The target is the biotin carboxyl carrier protein subunit of acetyl-CoA carboxylase from Bacteroidota.

Target sequence: MNSTFNITVNNTLEFAISKDNLSAIDLQQKSLNLLHVLHQNKSIDVELITADFIGKCYTIKVNSSLFVVKIETALDVLITEMALSLGETIAINDIKAPMPGLILDVLVKAGDKVKEGDYLLILEAMKMENTLTAPRNGVVKTVSVEKGKTVDKDQLLLEME

Starting minibinder: QRFLFDGDARVTIRALDGREVSSEPVHYAAIAALIDQRHREREPELSPEEREHLRLEDELRALARRARETGSRRAARAFRRVLRRYRRLRAASQ

Predicted complex (target, then binder):
């Protein structure tokens, strides 16, 4: 199997396609949603069942089978990269209480290196322990609470760098 | 005019009947992409919602380029604002 171009996961095929590959396809529209395709001496009739132009998701019918085709473009990759960069810089520096409660334990201190998923704090709310974890890798900048203190919803508990 | 593919498109195909998808369905992905490309080339026939989608895509590309090339915080903040509108549009279409 060529891992660069053909990856199969749970009956799903993922592959890259270029603009140049598309120019070799002979597409002839038979009706509004029925297409005849000639490619490499093969003839395929394709029916377009649904088209989500904005979502870049299409359902096609070929030989009595239905396929869902999802397309991720360079813009979709760019959006993902930009959103992660912006989220990491702005959204994940502050750890706030998700609900009012009592701090049962503080498991880190300023200067500690943490990994995503590491335990930071234990908060008691509704007679249950709620473990708050690191949302990303990083370093603890400040800890604004201590064991035995009550906190309000959205109260700042900890800052990361 | 803008093509859906810009040389780096990733395509995912899934058979609804649960069958394993073979490498031959590469043609199906290309067909779906060409169908989408033909729809984009018929821009005068696009709905107002579809036209707004294309406009937001262009704006996102421009803002991302500016933010990356210049380090502009204003461009990055604008990108986030436009991205929220773009995502709302996509969610409403589904």
């Amino acid at each position: 199997m060529n891992s660069t171009f053909n990856i199969t996961v749970n009956n799903t095929l993922e592959f890259a396609i270029s603009k140049d590959n598309l120019s070799a396809i002979d597409l002839q529209q038979k009706s509004l949603n029925l297409l005849h395709v000639l490619h490499q001496n093969k003839s395929i009739d394709v029916e377009l069942i649904t088209a989500d132009f904005i979502g870049k998701c299409y359902t096609i019918k070929v030989n009595s089978s239905l396929f869902v085709v999802k397309i991720e473009t360079a813009l979709d990759v760019l959006i993902t990269e930009m959103a992660l960069s912006l989220g990491e810089t702005i959204a994940i520096n502050d750890i706030k209480a998700p609900m009012p409660g009592l701090i049962l334990d503080v498991l880190v201190k300023a200067g500690d290196k943490v990994k995503e998923g590491d335990y930071l704090l234990i908060l008691e709310a509704m007679k249950m322990e709620n473990t708050l974890t690191a949302p990303r890798n990083g370093v603890v900048k400040t800890v604004s609470v201590e064991k035995g203190k009550t906190v309000d919803k959205d109260q700042l508990l900890l800052e990361m760098e | 005019q803008r093509f859906l593919f810009d040389g780096d498109a990733r395509v995912t195909i899934r058979a609804l009947d649960g069958r394993e998808v073979s490498s031959e369905p590469v043609h199906y992905a290309a067909i779906a992409a060409l169908i989408d490309q033909r729809h984009r080339e018929r821009e005068p026939e696009l709905s107002p919602e579809e036209r707004e989608h294309l406009r937001l895509e262009d704006e996102l590309r421009a803002l991302a380029r500016r933010a990356r090339e210049t380090g502009s915080r204003r461009a990055a903040r604008a990108f986030r604002r436009v991205l929220r509108r773009y995502r709302r549009l996509r969610a409403a279409s589904q």

All structures and effects on binding described here are computed, not measured.

The variant L34I+R61M ranks about the same as the starting design and is not retained. In the binder's first helix, Leu34 has no steady partner, whereas Ile34 rests against target Leu22, Ile25 and Leu27. In the second helix, Met61 keeps the arginine's contact with target Leu75 and adds Leu78. These extra hydrophobic contacts bring no evident benefit.

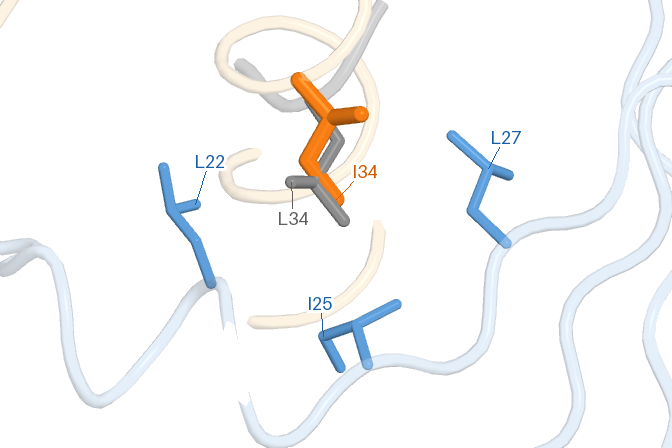
L34I beside target Leu22, Ile25 and Leu27, with the old side chain gray, the new one orange and target residues blue. Dashes in these pictures mark polar contacts in a single prediction; a bond that most other predictions lack is treated as absent in the text.

With L16H+E50V, predicted affinity is essentially unchanged, and the starting design stays. His16, in a binder loop, preserves the backbone hydrogen bond to target Leu66 but loses the leucine's contact with Val68. Val50 in the second helix meets target Phe53 and Ile54 as glutamate does, suggesting that this contact needs no charge.

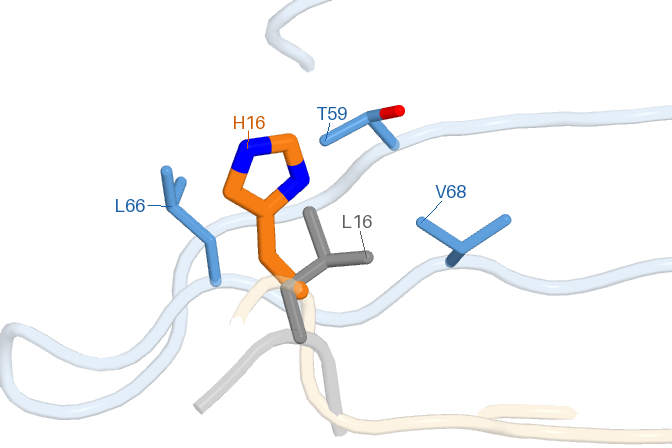
L16H with target Thr59, Leu66 and Val68.

A76L+S93R is computed to be neutral and is set aside. In the binder's third helix, Leu76 settles against target Leu86, which alanine only grazes, and Arg93 adds a salt bridge to target Asp52 while staying on Ile54. Binder Arg68 loses contact with target Met82, possibly offsetting these gains.

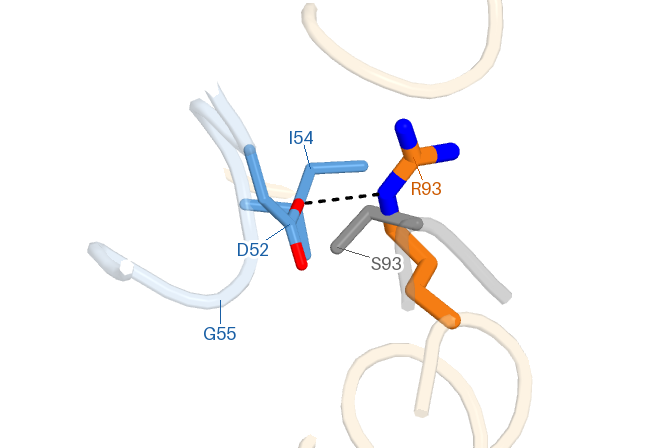
S93R with target Asp52, Ile54 and Gly55.

D36Q+R40Y is expected to enhance affinity and becomes the best design so far. Neither original residue, both in the first helix, engages the target steadily. Gln36 now lies against target Phe53 and Tyr58, hydrogen bonding to Tyr58 and to the backbone of Phe53, while binder Tyr40 also leans on that phenylalanine. A longer, neutral amide and an aromatic ring plausibly suit this aromatic patch better than charged side chains, although the variant does not separate their contributions.

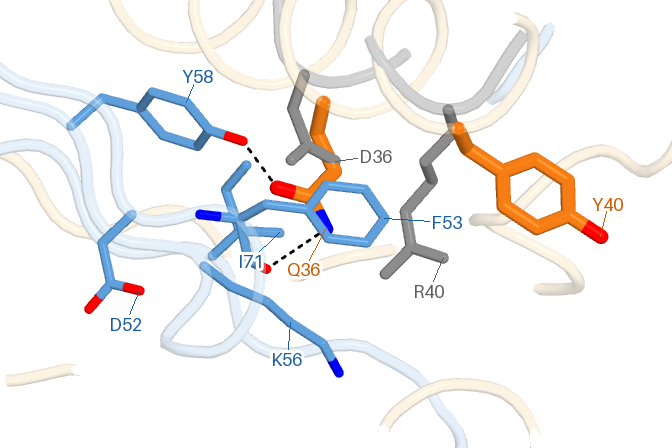
D36Q+R40Y with target Asp52, Phe53, Lys56, Tyr58 and Ile71.

On this new background, R10D+L54F ranks worse and is discarded. Arg10, on the binder's strand, forms a backbone hydrogen bond and a salt bridge with target Glu72; Asp10 holds no lasting contact, and the binder shifts on the target. Phe54 in the second helix still touches target Phe53, as leucine does. Charge reversal beside an acidic residue is the likelier cause, though the bulkier ring may contribute.

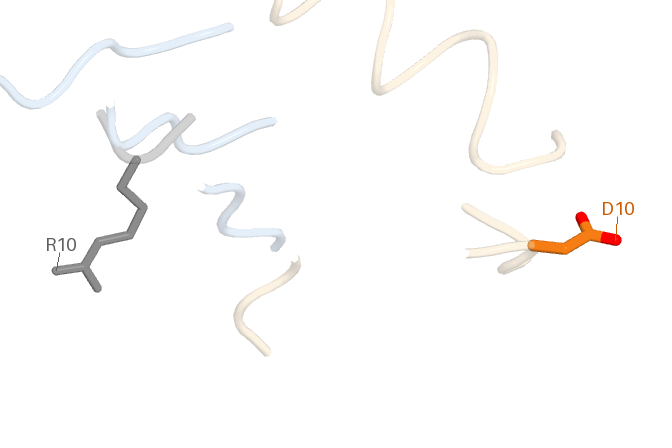
R10D, with the old binder laid onto the new pose and no target residue close enough to be drawn.

The modelled interface deteriorates with F79M+S93K, so neither mutation is kept. In the third helix, Phe79 spans target Met82 and Leu86, but Met79 reaches only Met82. Lys93 stays on target Ile54 without the serine's hydrogen bond to Asp52. Binder Ala64 and Arg68 also leave target Met82, suggesting that the aromatic ring helps organize the surrounding packing.

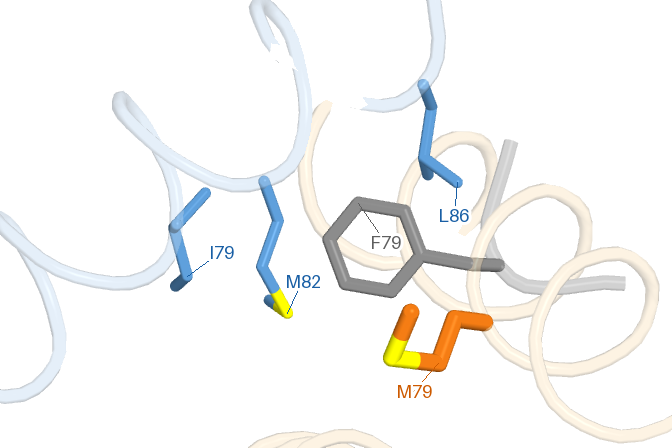
F79M with target Ile79, Met82 and Leu86.

V21N+H27L is computed to be favorable, and both mutations join D36Q+R40Y in the best design so far. Loop residue Asn21 keeps the valine's contact with target Leu13 and hydrogen bonds to the backbone of Asn11, while the contact with target Phe67 passes to binder Ser22. In the first helix, binder Leu27 stays against target His39 and exchanges Ile44 for Ile25. Satisfying a backbone polar group and placing a nonpolar side chain beside isoleucine may both help, but neither is tested alone.

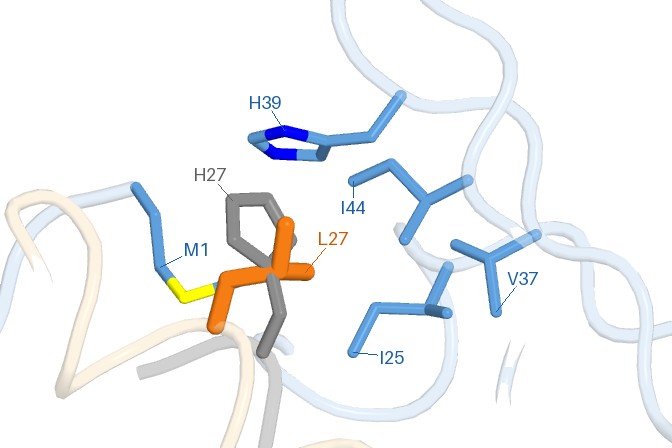
H27L with target Met1, Ile25, Val37, His39 and Ile44.

F3E+Y28L is expected neither to help nor to hurt and is not adopted. Near the binder's amino terminus, Glu3 replaces the phenylalanine's packing against target Lys19 with a salt bridge, consistent with lysine offering both an aliphatic stem and a charged tip. In the first helix, Leu28 retains target Phe67 but loses the tyrosine's contact with Val62.

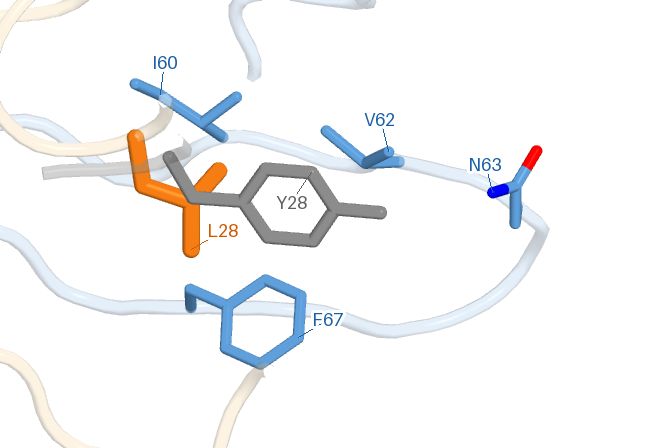
Y28L with target Ile60, Val62, Asn63 and Phe67.

T12L+L16F is expected to reduce affinity and is dropped. On the binder's strand, Leu12 still touches target Glu14 but lacks the threonine's backbone hydrogen bond to Lys70. Just beyond the strand, Leu16 bonds to the backbone of target Leu66 and rests on Leu66 and Val68, whereas Phe16 merely brushes Leu66. Both mutations appear to loosen the strand pairing, perhaps because β-branched threonine favors an extended backbone and phenylalanine fits poorly at the strand's end.

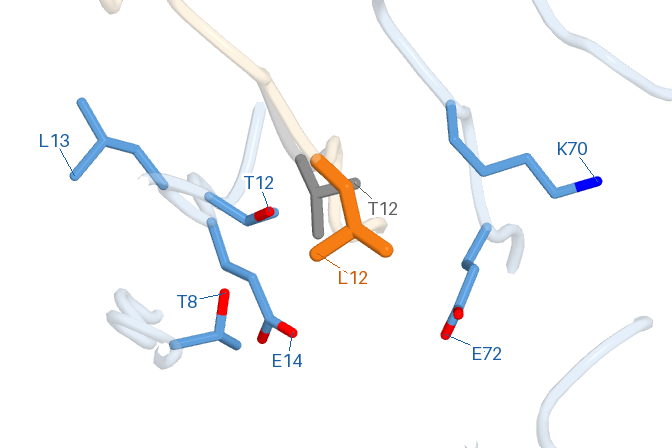
T12L with target Thr8, Thr12, Leu13, Glu14, Lys70 and Glu72.

L34K+R61K ranks level with the best design so far, which stands. In the first helix, Lys34 keeps the leucine's contacts with target Leu22 and Leu27, gives up packing against Ile25, and hydrogen bonds to the backbones of Leu22 and Ile25. Lys61 lies on target Leu75 as arginine does. At both sites, the lysine's methylene groups seem an adequate substitute for the original packing surface.

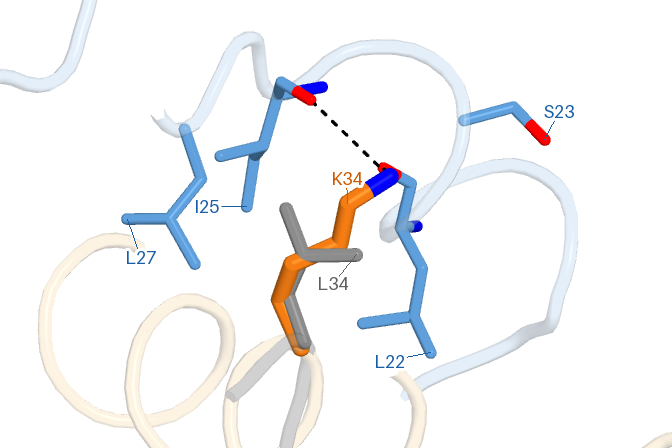
L34K with target Leu22, Ser23, Ile25 and Leu27.

R19K+H39K is computed to be unfavorable and goes no further. Loop residue Arg19 only skims target Asn11, Ser64 and Ser65, and Lys19 has no steady partner. In the first helix, binder His39 rests on target Phe53, whereas Lys39 hydrogen bonds to target Gln29. The binder moves, and its strand trades backbone bonds with target Phe15 and Ile17 for bonds with Asn6. Losing the ring contact may contribute, but the local changes do not clearly explain this rearrangement.

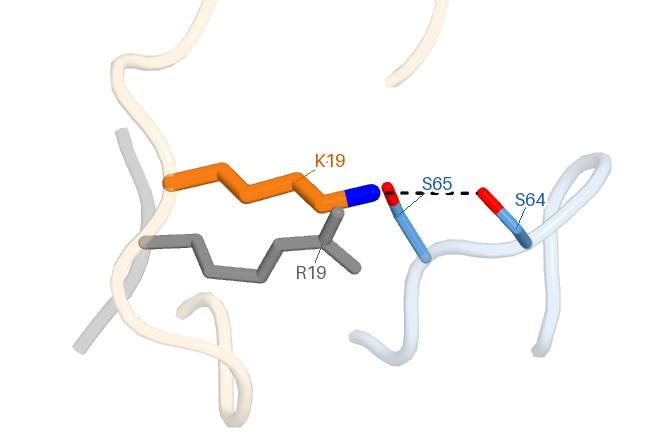
R19K near target Ser64 and Ser65, with the old binder laid onto the new pose.

R42D+A64L leaves the modelled interface about as favorable as before and is not carried forward. Loop residue Arg42 scarcely reaches target Gln29, so little is lost when Asp42 makes no stable contact. In the second helix, Leu64 touches only target Leu78, whereas alanine also meets Met82; added bulk brings no apparent advantage here.

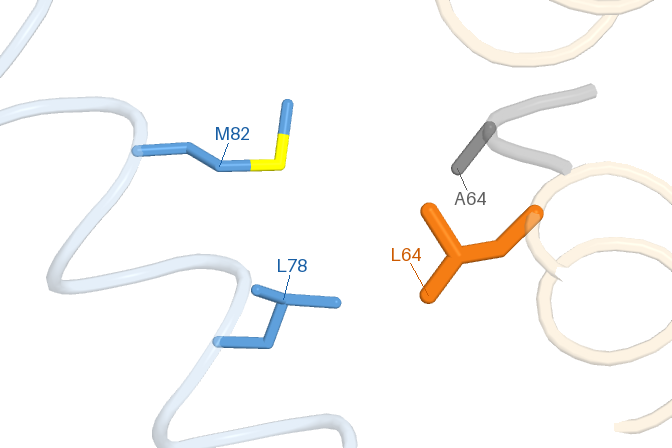
A64L with target Leu78 and Met82.

A29L+R80Q is expected to hurt binding, and the best design so far stands. Ala29 in the first helix sits against target Phe15, while Leu29 meets Ile17 and Ile25 instead. The binder is displaced, and its strand loses backbone bonds to target Phe15 and Ile17. Because Gln80 in the third helix preserves the arginine's contact with target Leu86, crowding at position 29 is the more plausible explanation.

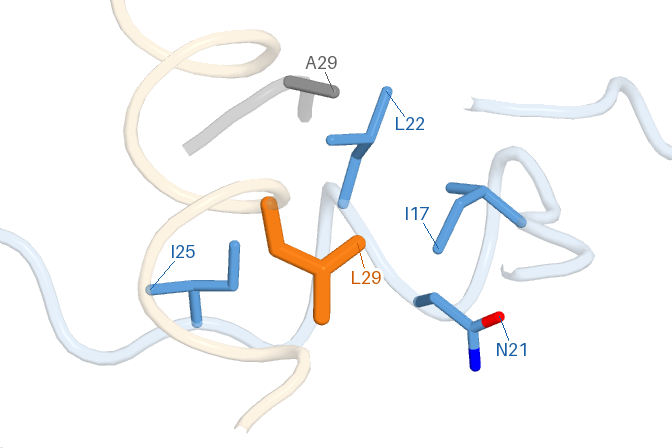
A29L near target Ile17, Asn21, Leu22 and Ile25, with the old binder laid onto the new pose.

With I31L+E57D, the modelled interface deteriorates, and the variant is rejected. In the first helix, Leu31 keeps target Val37 but exchanges the isoleucine's contact with Val46 for one with target Leu27. In the second, Asp57 still touches target Leu75 but loses the glutamate's salt bridge to Lys56, presumably because it is shorter. Either the altered branching or the reduced reach could be responsible.

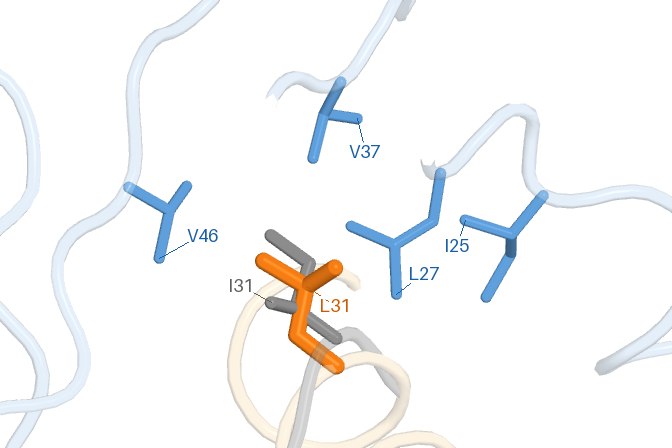
I31L with target Ile25, Leu27, Val37 and Val46.

R19G+Q36D ranks far worse than the best design so far and is discarded. Gly19 forfeits only the arginine's marginal contacts, although it may make the loop more flexible. Asp36 loses all of the glutamine's interactions with target Phe53, Lys56, Tyr58 and Ile71, including its hydrogen bonds, and the binder shifts and alters its strand pairing. A short carboxylate is probably ill suited to this largely nonpolar site. However, both variants that replace Arg19 move the binder, so that position may matter as well.

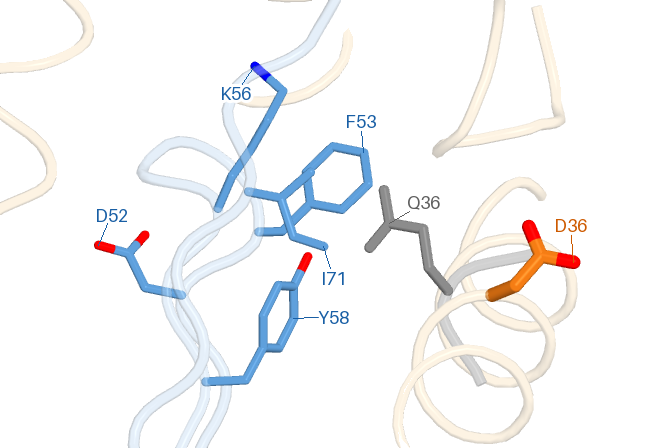
Q36D with target Asp52, Phe53, Lys56, Tyr58 and Ile71.

Q36E+R61L is expected to reduce affinity and is not kept. Glu36 abandons the glutamine's site at target Phe53 and Tyr58 for a salt bridge with Lys19, while Leu61 maintains the contact with target Leu75. Glutamate matches glutamine in length but is charged and lacks its hydrogen bond donor, which suggests that position 36 needs the amide as well as the reach.

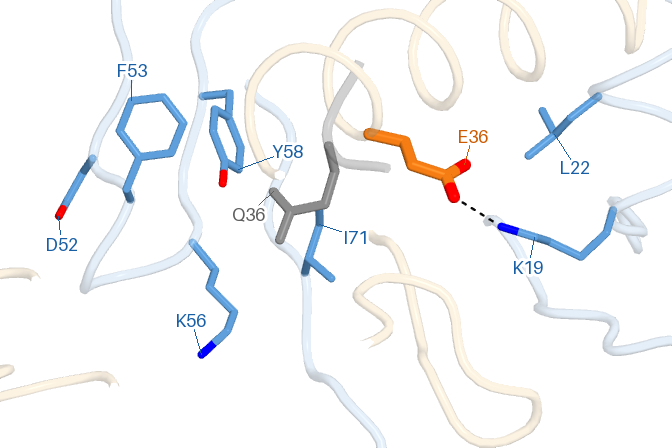
Q36E with target Lys19, Leu22, Asp52, Phe53, Lys56, Tyr58 and Ile71.

The best design overall is V21N+H27L+D36Q+R40Y, which ranks far better than the start and has a confidently predicted interface.

Final sequence: QRFLFDGDARVTIRALDGRENSSEPVLYAAIAALIQQRHYEREPELSPEEREHLRLEDELRALARRARETGSRRAARAFRRVLRRYRRLRAASQ

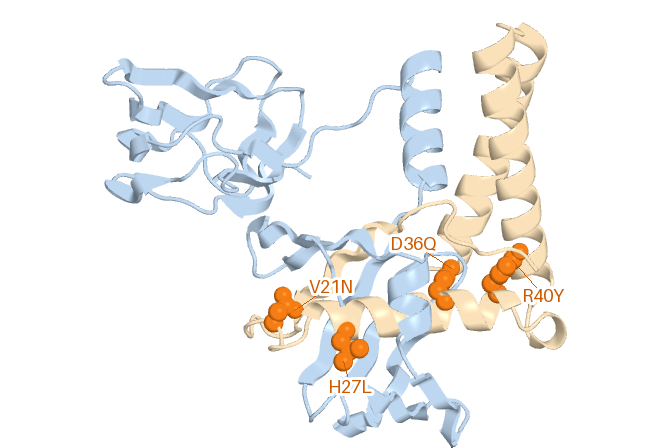
The final complex, with the target pale blue, the binder pale orange and side chains that differ from the start as orange spheres.

The predictions favor a binder whose strand, from Ala9 to the adjoining Leu16, pairs with target Leu13 to Ile17 on one side and Leu66 to Glu72 on the other. They prefer arginine at binder position 10, facing target Glu14 and Glu72, with threonine at 12 and leucine or histidine at 16. Around target Phe53 and Tyr58, they favor a neutral amide at binder position 36 and rings at 39 and 40. Asparagine at 21, leucine at 27, a small residue at 29 and isoleucine at 31 complete this face of the binder. On the other helices, the preferred residues are Glu57, which reaches target Lys56, and Phe79, which covers target Met82 and Leu86. Since the mutations come in pairs, each individual preference remains an inference.

Binder positions 34 and 61 appear tolerant, and an added contact or salt bridge does not by itself improve predicted affinity. The models argue against acidic residues at binder positions 10 and 36, extra bulk at 16 and 29, a shorter acid at 57, and mutations that disturb the strand's backbone pairing.